# Mutating a minibinder against a Phd_YefM antitoxin

The target is the Phd_YefM antitoxin of a type II toxin-antitoxin system from Actinomycetes.

Target sequence: MKFSDLSRDSKAVAAAADRGPVTITRRDGDELVLMRKAEADADRAGLALAAQIVAVAVSDWPSSFAARLHEPFPWMIFLSDAEQEAFADELVRTARACASVAQFEPLSTVIHAWMSTAQAKAAGWDRTEYVWLDEQVEVERPDGGE

Starting binder sequence: SVDALVAIAKRLMGDRAKEVEYSSAYELDGNTYVVFIKKKTGNRLIFIFDSNMNLVGIEIPKKRR

Modelled complex:
């Protein structure tokens, strides 16, 4: 599609971009790509994640893989040693599975769930005494409904 | 996903996660309520997550008096 089509036939250009990336040619410049923002954002996020994994894998530090993960994921400091090892193991297993089917949303979910765990521990939610109520109590309800 | 929220809650409970069992989850006002039942007493323990999977509250039954 030509750059002038953006102004002369915007509906056709938008419809094409909804179906996939569209190359826009220009008389006096490099070609452009028009694509859905969500698709471009997902590609950039996937590349950033892949770069982080490679950087950890090639680290010169003589420490374990779990210890090297602190650079891209500094919130791991709020996890226990056992939790840090569990995160590292789940990250690798999930990344391998994602790569085998070229679907990376599960990897993002694993990372976000562990980050949320670390945030909650940093805020003290793991030490909340009301989590450990051990006696039978009557459940208070406004009108008895659920 | 609900499975991810259950995993977060169980990590926060630590060893006491063995004392509860997941019951259900529901959404209210943009938050997800994840309900656990204490096996020994039947008491409900509810972890409340916002839309970003961040914990914003924990609810347990209170004594009447």
């Amino acid at each position: 599609m030509k750059f002038s089509d953006l102004s002369r036939d915007s509906k056709a250009v938008a419809a094409a971009a909804d179906r996939g990336p569209v190359t826009i040619t220009r008389r006096d410049g490099d070609e452009l790509v028009l694509m859905r923002k969500a698709e471009a954002d997902a590609d950039r996020a996937g590349l950033a994640l892949a770069a982080q994994i490679v950087a950890v894998a090639v680290s010169d530090w003589p420490s374990s893989f779990a210890a090297r993960l602190h650079e891209p994921f500094p919130w791991m400091i709020f996890l226990s040693d056992a939790e840090q090892e569990a995160f590292a193991d789940e990250l690798v297993r999930t990344a391998r599975a994602c790569a085998s089917v070229a679907q990376f949303e599960p990897l993002s979910t694993v990372i976000h769930a562990w980050m949320s765990t670390a945030q909650a521990k940093a805020a003290g939610w793991d030490r909340t005494e009301y989590v450990w109520l051990d006696e039978q109590v009557e459940v208070e309800r406004p009108d008895g409904g659920e | 996903s609900v499975d991810a929220l259950v995993a977060i809650a169980k990590r926060l409970m630590g060893d006491r996660a063995k004392e509860v069992e997941y019951s259900s989850a529901y959404e209210l006002d943009g938050n997800t309520y994840v309900v656990f039942i204490k096996k020994k007493t039947g008491n409900r323990l509810i972890f409340i997550f916002d839309s970003n999977m961040n914990l914003v509250g924990i609810e347990i039954p209170k004594k009447r008096r």

All structures and outcomes here are computed predictions, and none is an experimental measurement.

## Round 1

The binder takes three mutations: A to G at position 4, R to K at 16 and N to S at 52. A4 grazes target T109 and A113, R16 rests on W132, and N52 makes a backbone hydrogen bond to H112.

The set is predicted to destabilize the complex and is dropped. K16 and S52 keep the old contacts, but G4 has no steady partner, and the binder shifts, taking its M13 off target W132. Glycine may weaken the first helix, though its effect is not isolated.

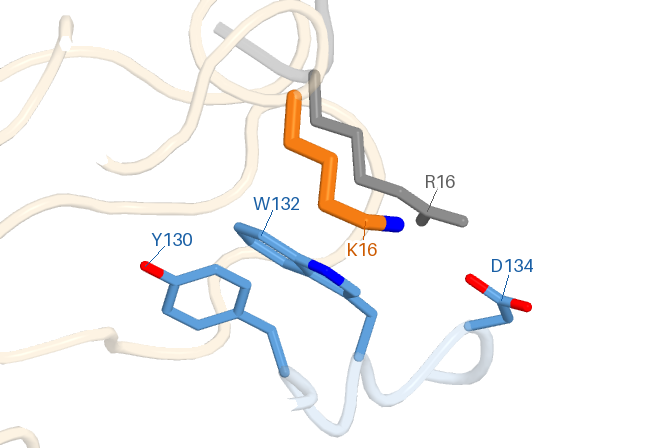
R to K at binder position 16 near target Y130, W132 and D134, with the old side chain gray, the new one orange and target residues blue. The close-ups each come from a single predicted structure, whose polar contacts are dashed; the text follows the consensus of the predictions, so the two can differ.

## Round 2

In the second helix, R goes to S at position 16 and E to P at 19. R16 lies against target W132, which E19 only brushes.

Predicted stability is about unchanged, so the starting sequence remains the working design. The binder repositions, with S16 against target Y130 and P19 making no lasting contact. Neither original side chain seems essential at this stage.

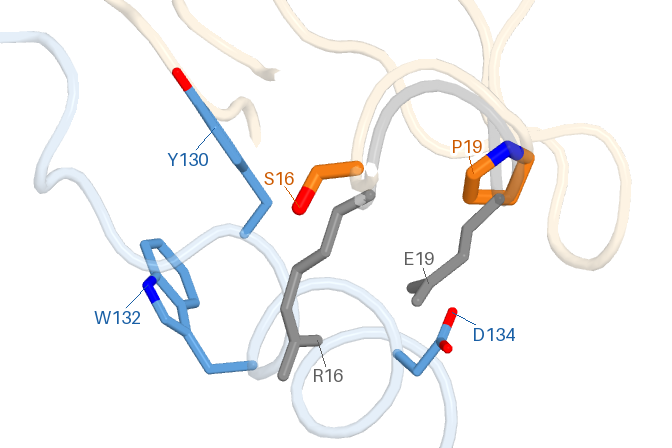
R to S at position 16 and E to P at 19, with target Y130, W132 and D134.

## Round 3

This round combines L to S at position 12, R to L at 16 and I to L at 58. The old residues contact target A120, W132 and W125, respectively.

A large predicted destabilization rules the variant out. The binder has no reliable placement, so new contacts cannot be read. Losing the hydrophobic L12 is a plausible cause, but any of the three could contribute.

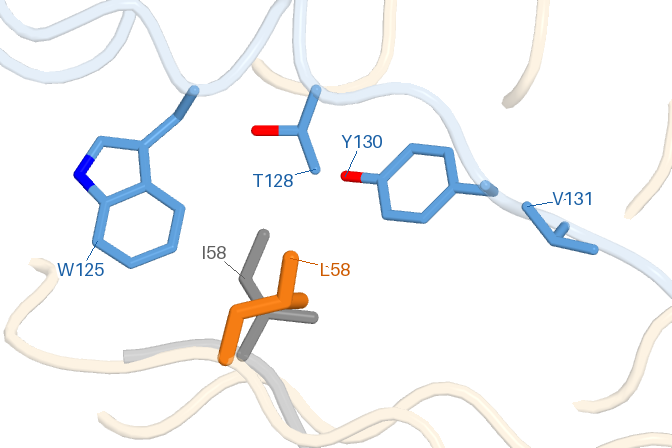
I to L at position 58, with target W125, T128, Y130 and V131.

## Round 4

The mutations are A to F at position 4 in the first helix and I to A at 60 in the fourth strand. A4 scarcely reaches target T109 and A113, while I60 sits against Y130.

The pair is predicted to stabilize the complex, and both enter the working design. In a shifted pose, F4 covers target T109, V110 and A113, and A60 lightly touches V131. The ring probably buries helix surface that alanine left open, although the smaller residue at 60 may also help.

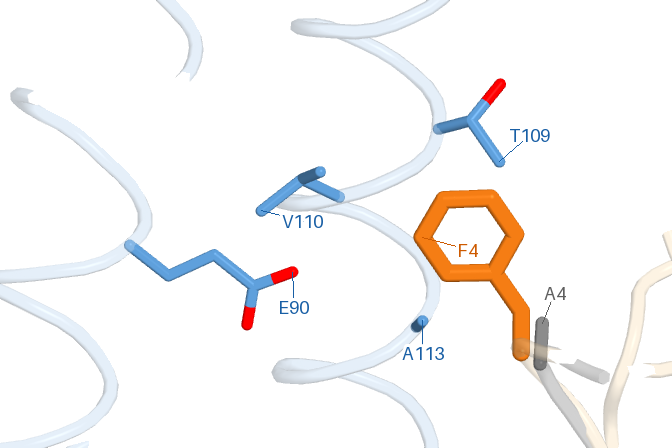
A to F at position 4, with target E90, T109, V110 and A113.

## Round 5

E becomes K at position 19, N becomes Q at 54 and P becomes L at 61. E19 lies near the similarly charged target D134, N54 hydrogen-bonds to S116, and P61 has no steady contact.

The complex is predicted to be more stable, so all three are carried forward. K19 and L61 have no regular partners, and Q54 skims target S116 and Q119. As the binder shifts, its N52 gains a hydrogen bond to H112 and its L55 leaves A120. Relief of charge repulsion is a reasonable explanation, but is not tested alone.

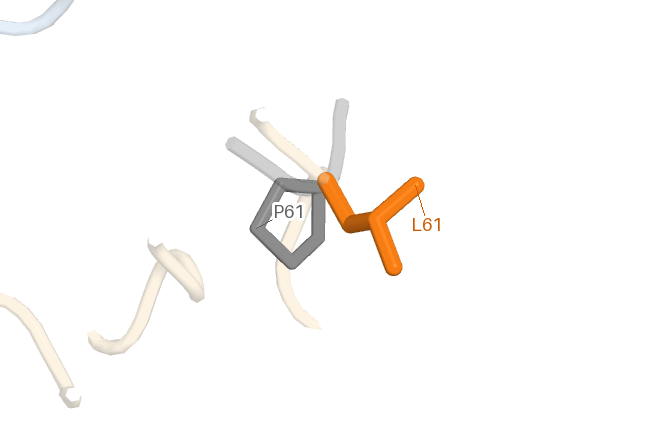
P to L at position 61, with no target residue close enough to draw.

## Round 6

A single mutation, L to Y at position 12, replaces a first-helix side chain that nestles against target A120 and D126.

Tyrosine is predicted to destabilize the complex severely and is discarded. No dependable binding arrangement emerges. The rigid ring may be too bulky for the space leucine fills.

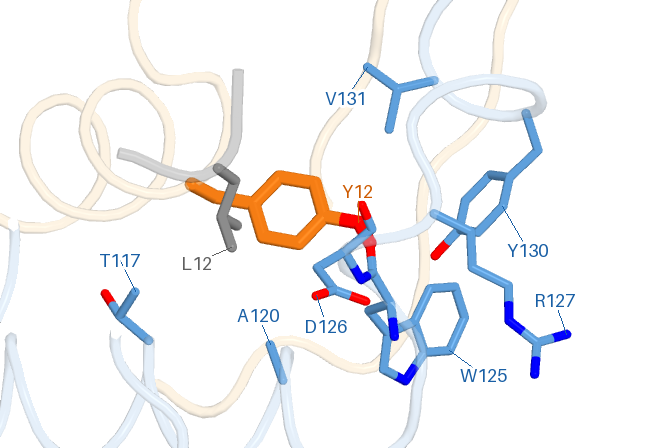
L to Y at position 12, with target residues including T117, A120, W125 and D126.

## Round 7

Next comes L to R at position 12, again replacing the leucine beside target A120 and D126.

The predicted destabilization is large, and L12 stays. The binder cannot be placed with confidence. Although arginine could in principle pair with D126, this site seems to need compact nonpolar packing more than an opposite charge.

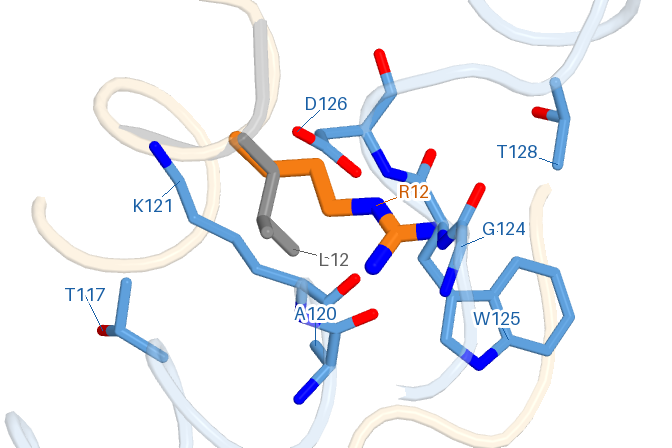
L to R at position 12, overlaid on the earlier design's pose, with target residues including A120, K121 and D126.

## Round 8

In the first helix, I changes to T at position 8. I8 leans on target A113.

This is predicted to destabilize the complex greatly and is not kept. T8 contacts and hydrogen-bonds to target T117 in an altered pose. Binder R11 loses its own bond to T117, and N52 and M53 lose contacts with H112. Despite new packing elsewhere, the polar residue appears to be a poor trade for a hydrophobic anchor.

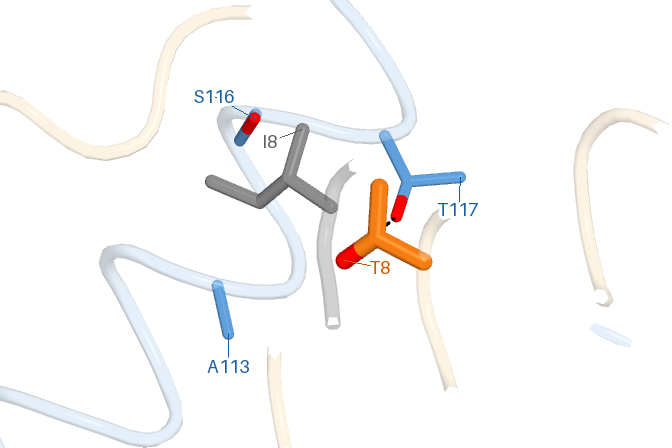
I to T at position 8, with target A113, S116 and T117.

## Round 9

F goes to Y at position 4 and R to Y at 16. F4 covers target T109, V110 and A113, whereas R16 currently has no steady partner.

The pair leaves predicted stability roughly level, and the working design stands. Y4 keeps the same contacts, suggesting that either ring suits this patch. Y16 hydrogen-bonds to target D134 without an evident net benefit.

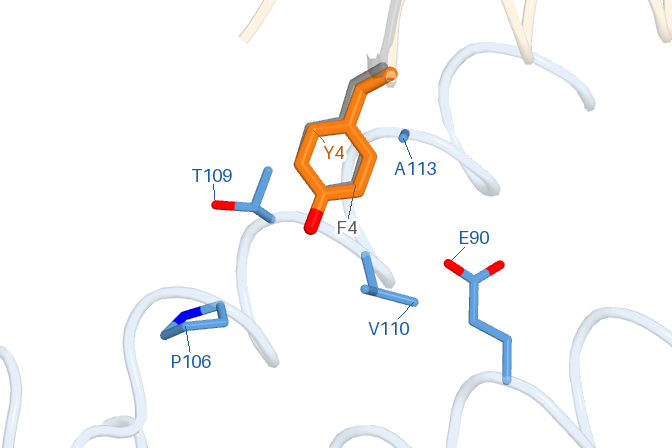
F to Y at position 4, with target residues including T109, V110 and A113.

## Round 10

Here L becomes Q at position 12 and K becomes A at 62. L12 contacts target A120 and D126, and K62 lies in a loop with no regular target contact.

Predicted stability falls sharply, and both are set aside. Q12 still meets target A120 and hydrogen-bonds to the T117 backbone, while A62 stays unengaged. Binder R11 and L55 gain contacts, but N52 loses a bond to H112. Given rounds 6 and 7, replacing leucine is the likelier cause.

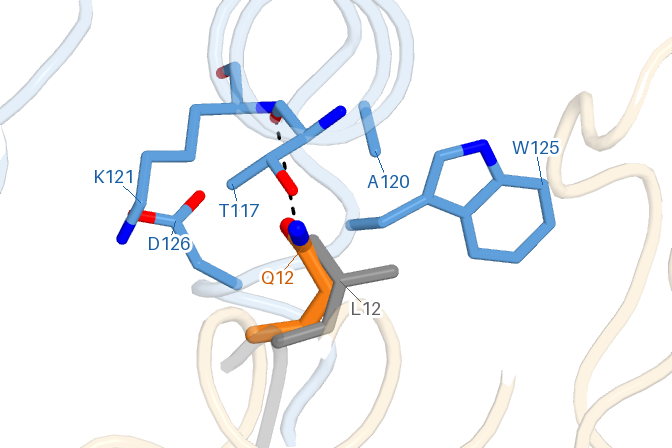
L to Q at position 12, with target T117, A120, K121, W125 and D126.

## Round 11

The mutations are F to D at position 4, E to R at 59 and A to P at 60. F4 lies across target T109, V110 and A113, E59 has no steady partner, and A60 brushes Y130 and L133.

Together they are predicted to destabilize the complex, so none is retained. D4 only grazes target T109, R59 stays free, and P60 meets V131. The binder shifts, gaining a salt bridge from R16 to target E129 but losing the packing of I58 on Y130. Swapping a ring for a small charged group probably costs useful nonpolar contact.

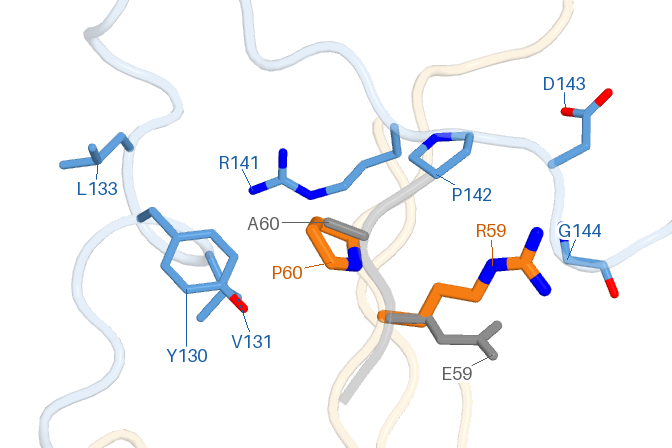
A to P at position 60 and E to R at 59, with target residues including Y130, V131 and L133.

## Round 12

In the fourth strand, G changes to W at position 57. The glycine is only just in touch with target W125.

Tryptophan is predicted to stabilize the complex and joins the working design. It packs against target W125, probably burying aromatic surface that glycine could not cover. With no other mutation present, the gain belongs to this one.

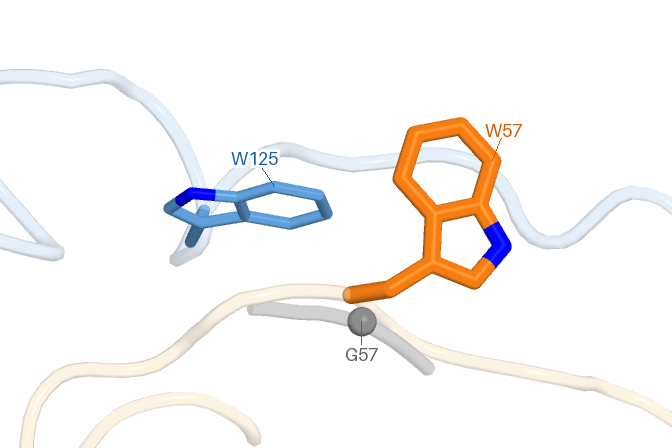
G to W at position 57, with target W125.

## Round 13

F goes to L at position 4, M to R at 13 and A to R at 60. F4 covers target T109, V110 and A113, and M13 skims Y130. A60 now rests on W132 and shares a backbone hydrogen bond with L133.

The result is a strong predicted destabilization, and the set is dropped. L4 makes only glancing contact, R13 finds no partner, and R60 keeps W132 but lacks the backbone bond. Binder R16 and L45 also come off target Y130 as the pose changes. Both the helix and strand contacts seem to suffer.

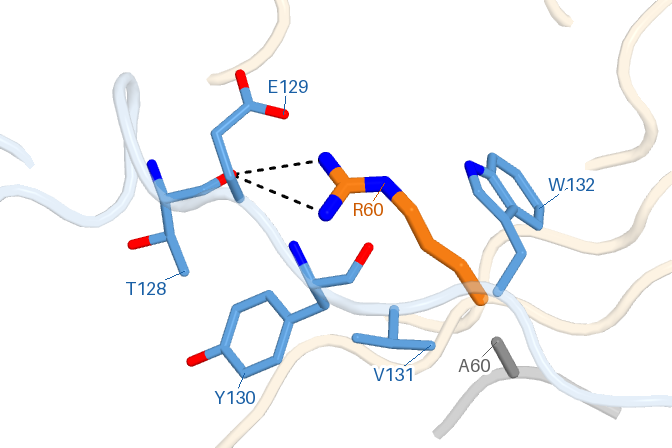
A to R at position 60, with target residues including Y130, V131 and W132.

## Round 14

E changes to K at position 59, a strand residue in slight contact with target L133.

The mutation is predicted to neither stabilize nor destabilize the complex appreciably, and E59 remains. K59 has no steady target contact, which may be why reversing the charge matters so little.

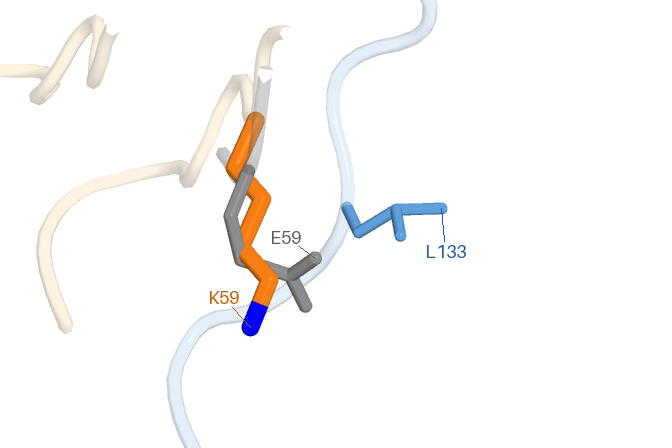
E to K at position 59, with target L133.

## Round 15

This variant has L to F at position 12, R to K at 16 and N to S at 52. L12 meets target A120 and D126. R16 now lies on Y130 and hydrogen-bonds to the D126 and T128 backbones, while N52 hydrogen-bonds to H112.

The complex is predicted to be far less stable, so the working design holds. No trustworthy pose is found. K16 and S52 allowed one in round 1, which points toward F12, although the surrounding binder has since changed.

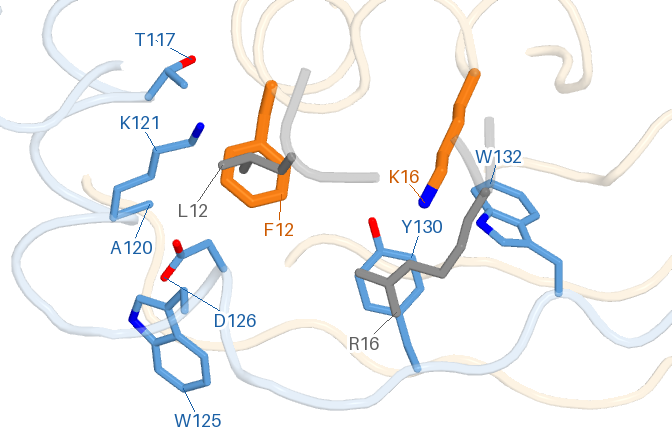
L to F at position 12 and R to K at 16, with target residues including A120, D126, Y130 and W132.

## Round 16

R becomes Y at position 11, R becomes D at 16 and K becomes R at 38. R11 lies along target W114 and T117, hydrogen-bonding to the latter. R16 engages D126, T128 and Y130, and K38 in the second strand touches W132.

These are predicted to destabilize the complex heavily and are rejected. The binder's placement becomes uncertain. Losing both arginines may remove useful hydrogen bonds and put an acid near an acidic target loop, but the causes cannot be separated.

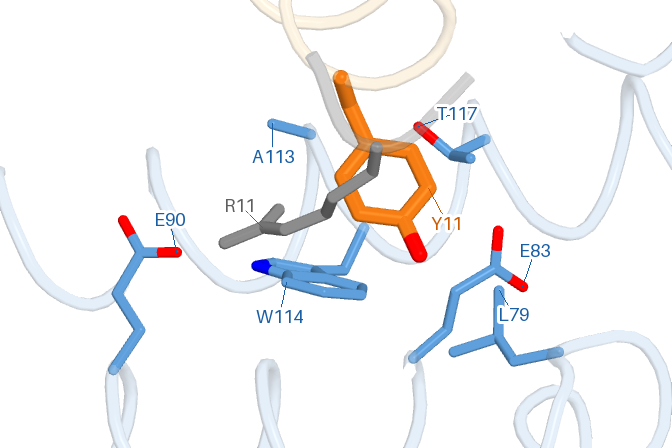
R to Y at position 11, with target residues including E90, W114 and T117.

## Round 17

The mutation is L to W at position 12, where leucine fits against target A120 and D126.

Again the predicted destabilization is large, with no credible pose, and leucine is retained. Hydrophobicity alone seems insufficient. Since large, small, polar and charged replacements all appear in much poorer variants, the site probably selects for leucine's size and shape as well.

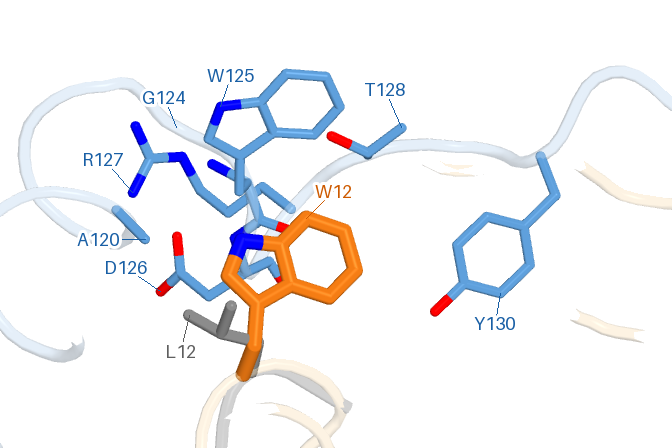
L to W at position 12, overlaid on the earlier design's pose, with target residues including A120, W125 and D126.

## Round 18

M goes to H at position 53, I to T at 58 and R to K at 65. In its loop, M53 contacts target H112 and A113 and makes a backbone hydrogen bond to S116. I58 rests on W125 and Y130, and R65 has no steady partner.

The combination is predicted to destabilize the complex substantially and is not adopted. H53 gains a hydrogen bond to target H112 but leaves A113, T58 keeps the same neighbors, and K65 stays free. Binder F4 loses V110, and N52 loses a bond to H112. Making two packing residues more polar is the likely cost.

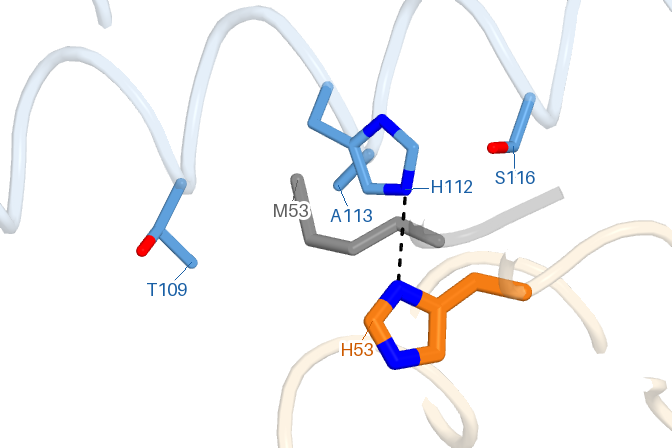
M to H at position 53, with target T109, H112, A113 and S116.

## The final design

The best design is the one from round 12, carrying F4, K19, Q54, W57, A60 and L61. It is predicted to form a much more stable complex than the starting binder, with a confidently modelled interface.

Final binder sequence: SVDFLVAIAKRLMGDRAKKVEYSSAYELDGNTYVVFIKKKTGNRLIFIFDSNMQLVWIEALKKRR

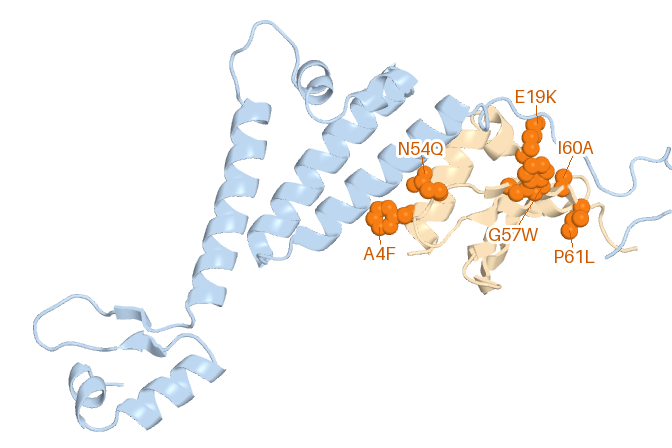
The final complex, with the target pale blue, the binder pale orange and side chains that differ from the start as orange spheres.

## What the target wants

Along the target helix from T109 to A120, the predictions favor nonpolar packing: an F or Y ring at binder position 4, isoleucine at 8, methionine at 53 and, above all, leucine at 12. Binder R11, N52 and Q54 add hydrogen bonds to target T117, H112, S116 and Q119.

On the following target loop, the predictions favor covering the aromatic residues. Binder L55, W57 and I58 meet W125, while R16, L45 and I58 meet Y130. Binder K38, N43, A60 and K62 contact W132. A small residue at 60 may help the backbone bond to target L133, and R16 reaches the loop's backbone at D126 and T128.

The predictions argue against replacing L12 or putting polar threonine at 8. Less certainly, because these were tested in combination, they disfavor losing the ring at 4, polar residues at 53 and 58, and an acid at 19 near target D134. In these models, a new hydrogen bond seldom makes up for lost hydrophobic packing.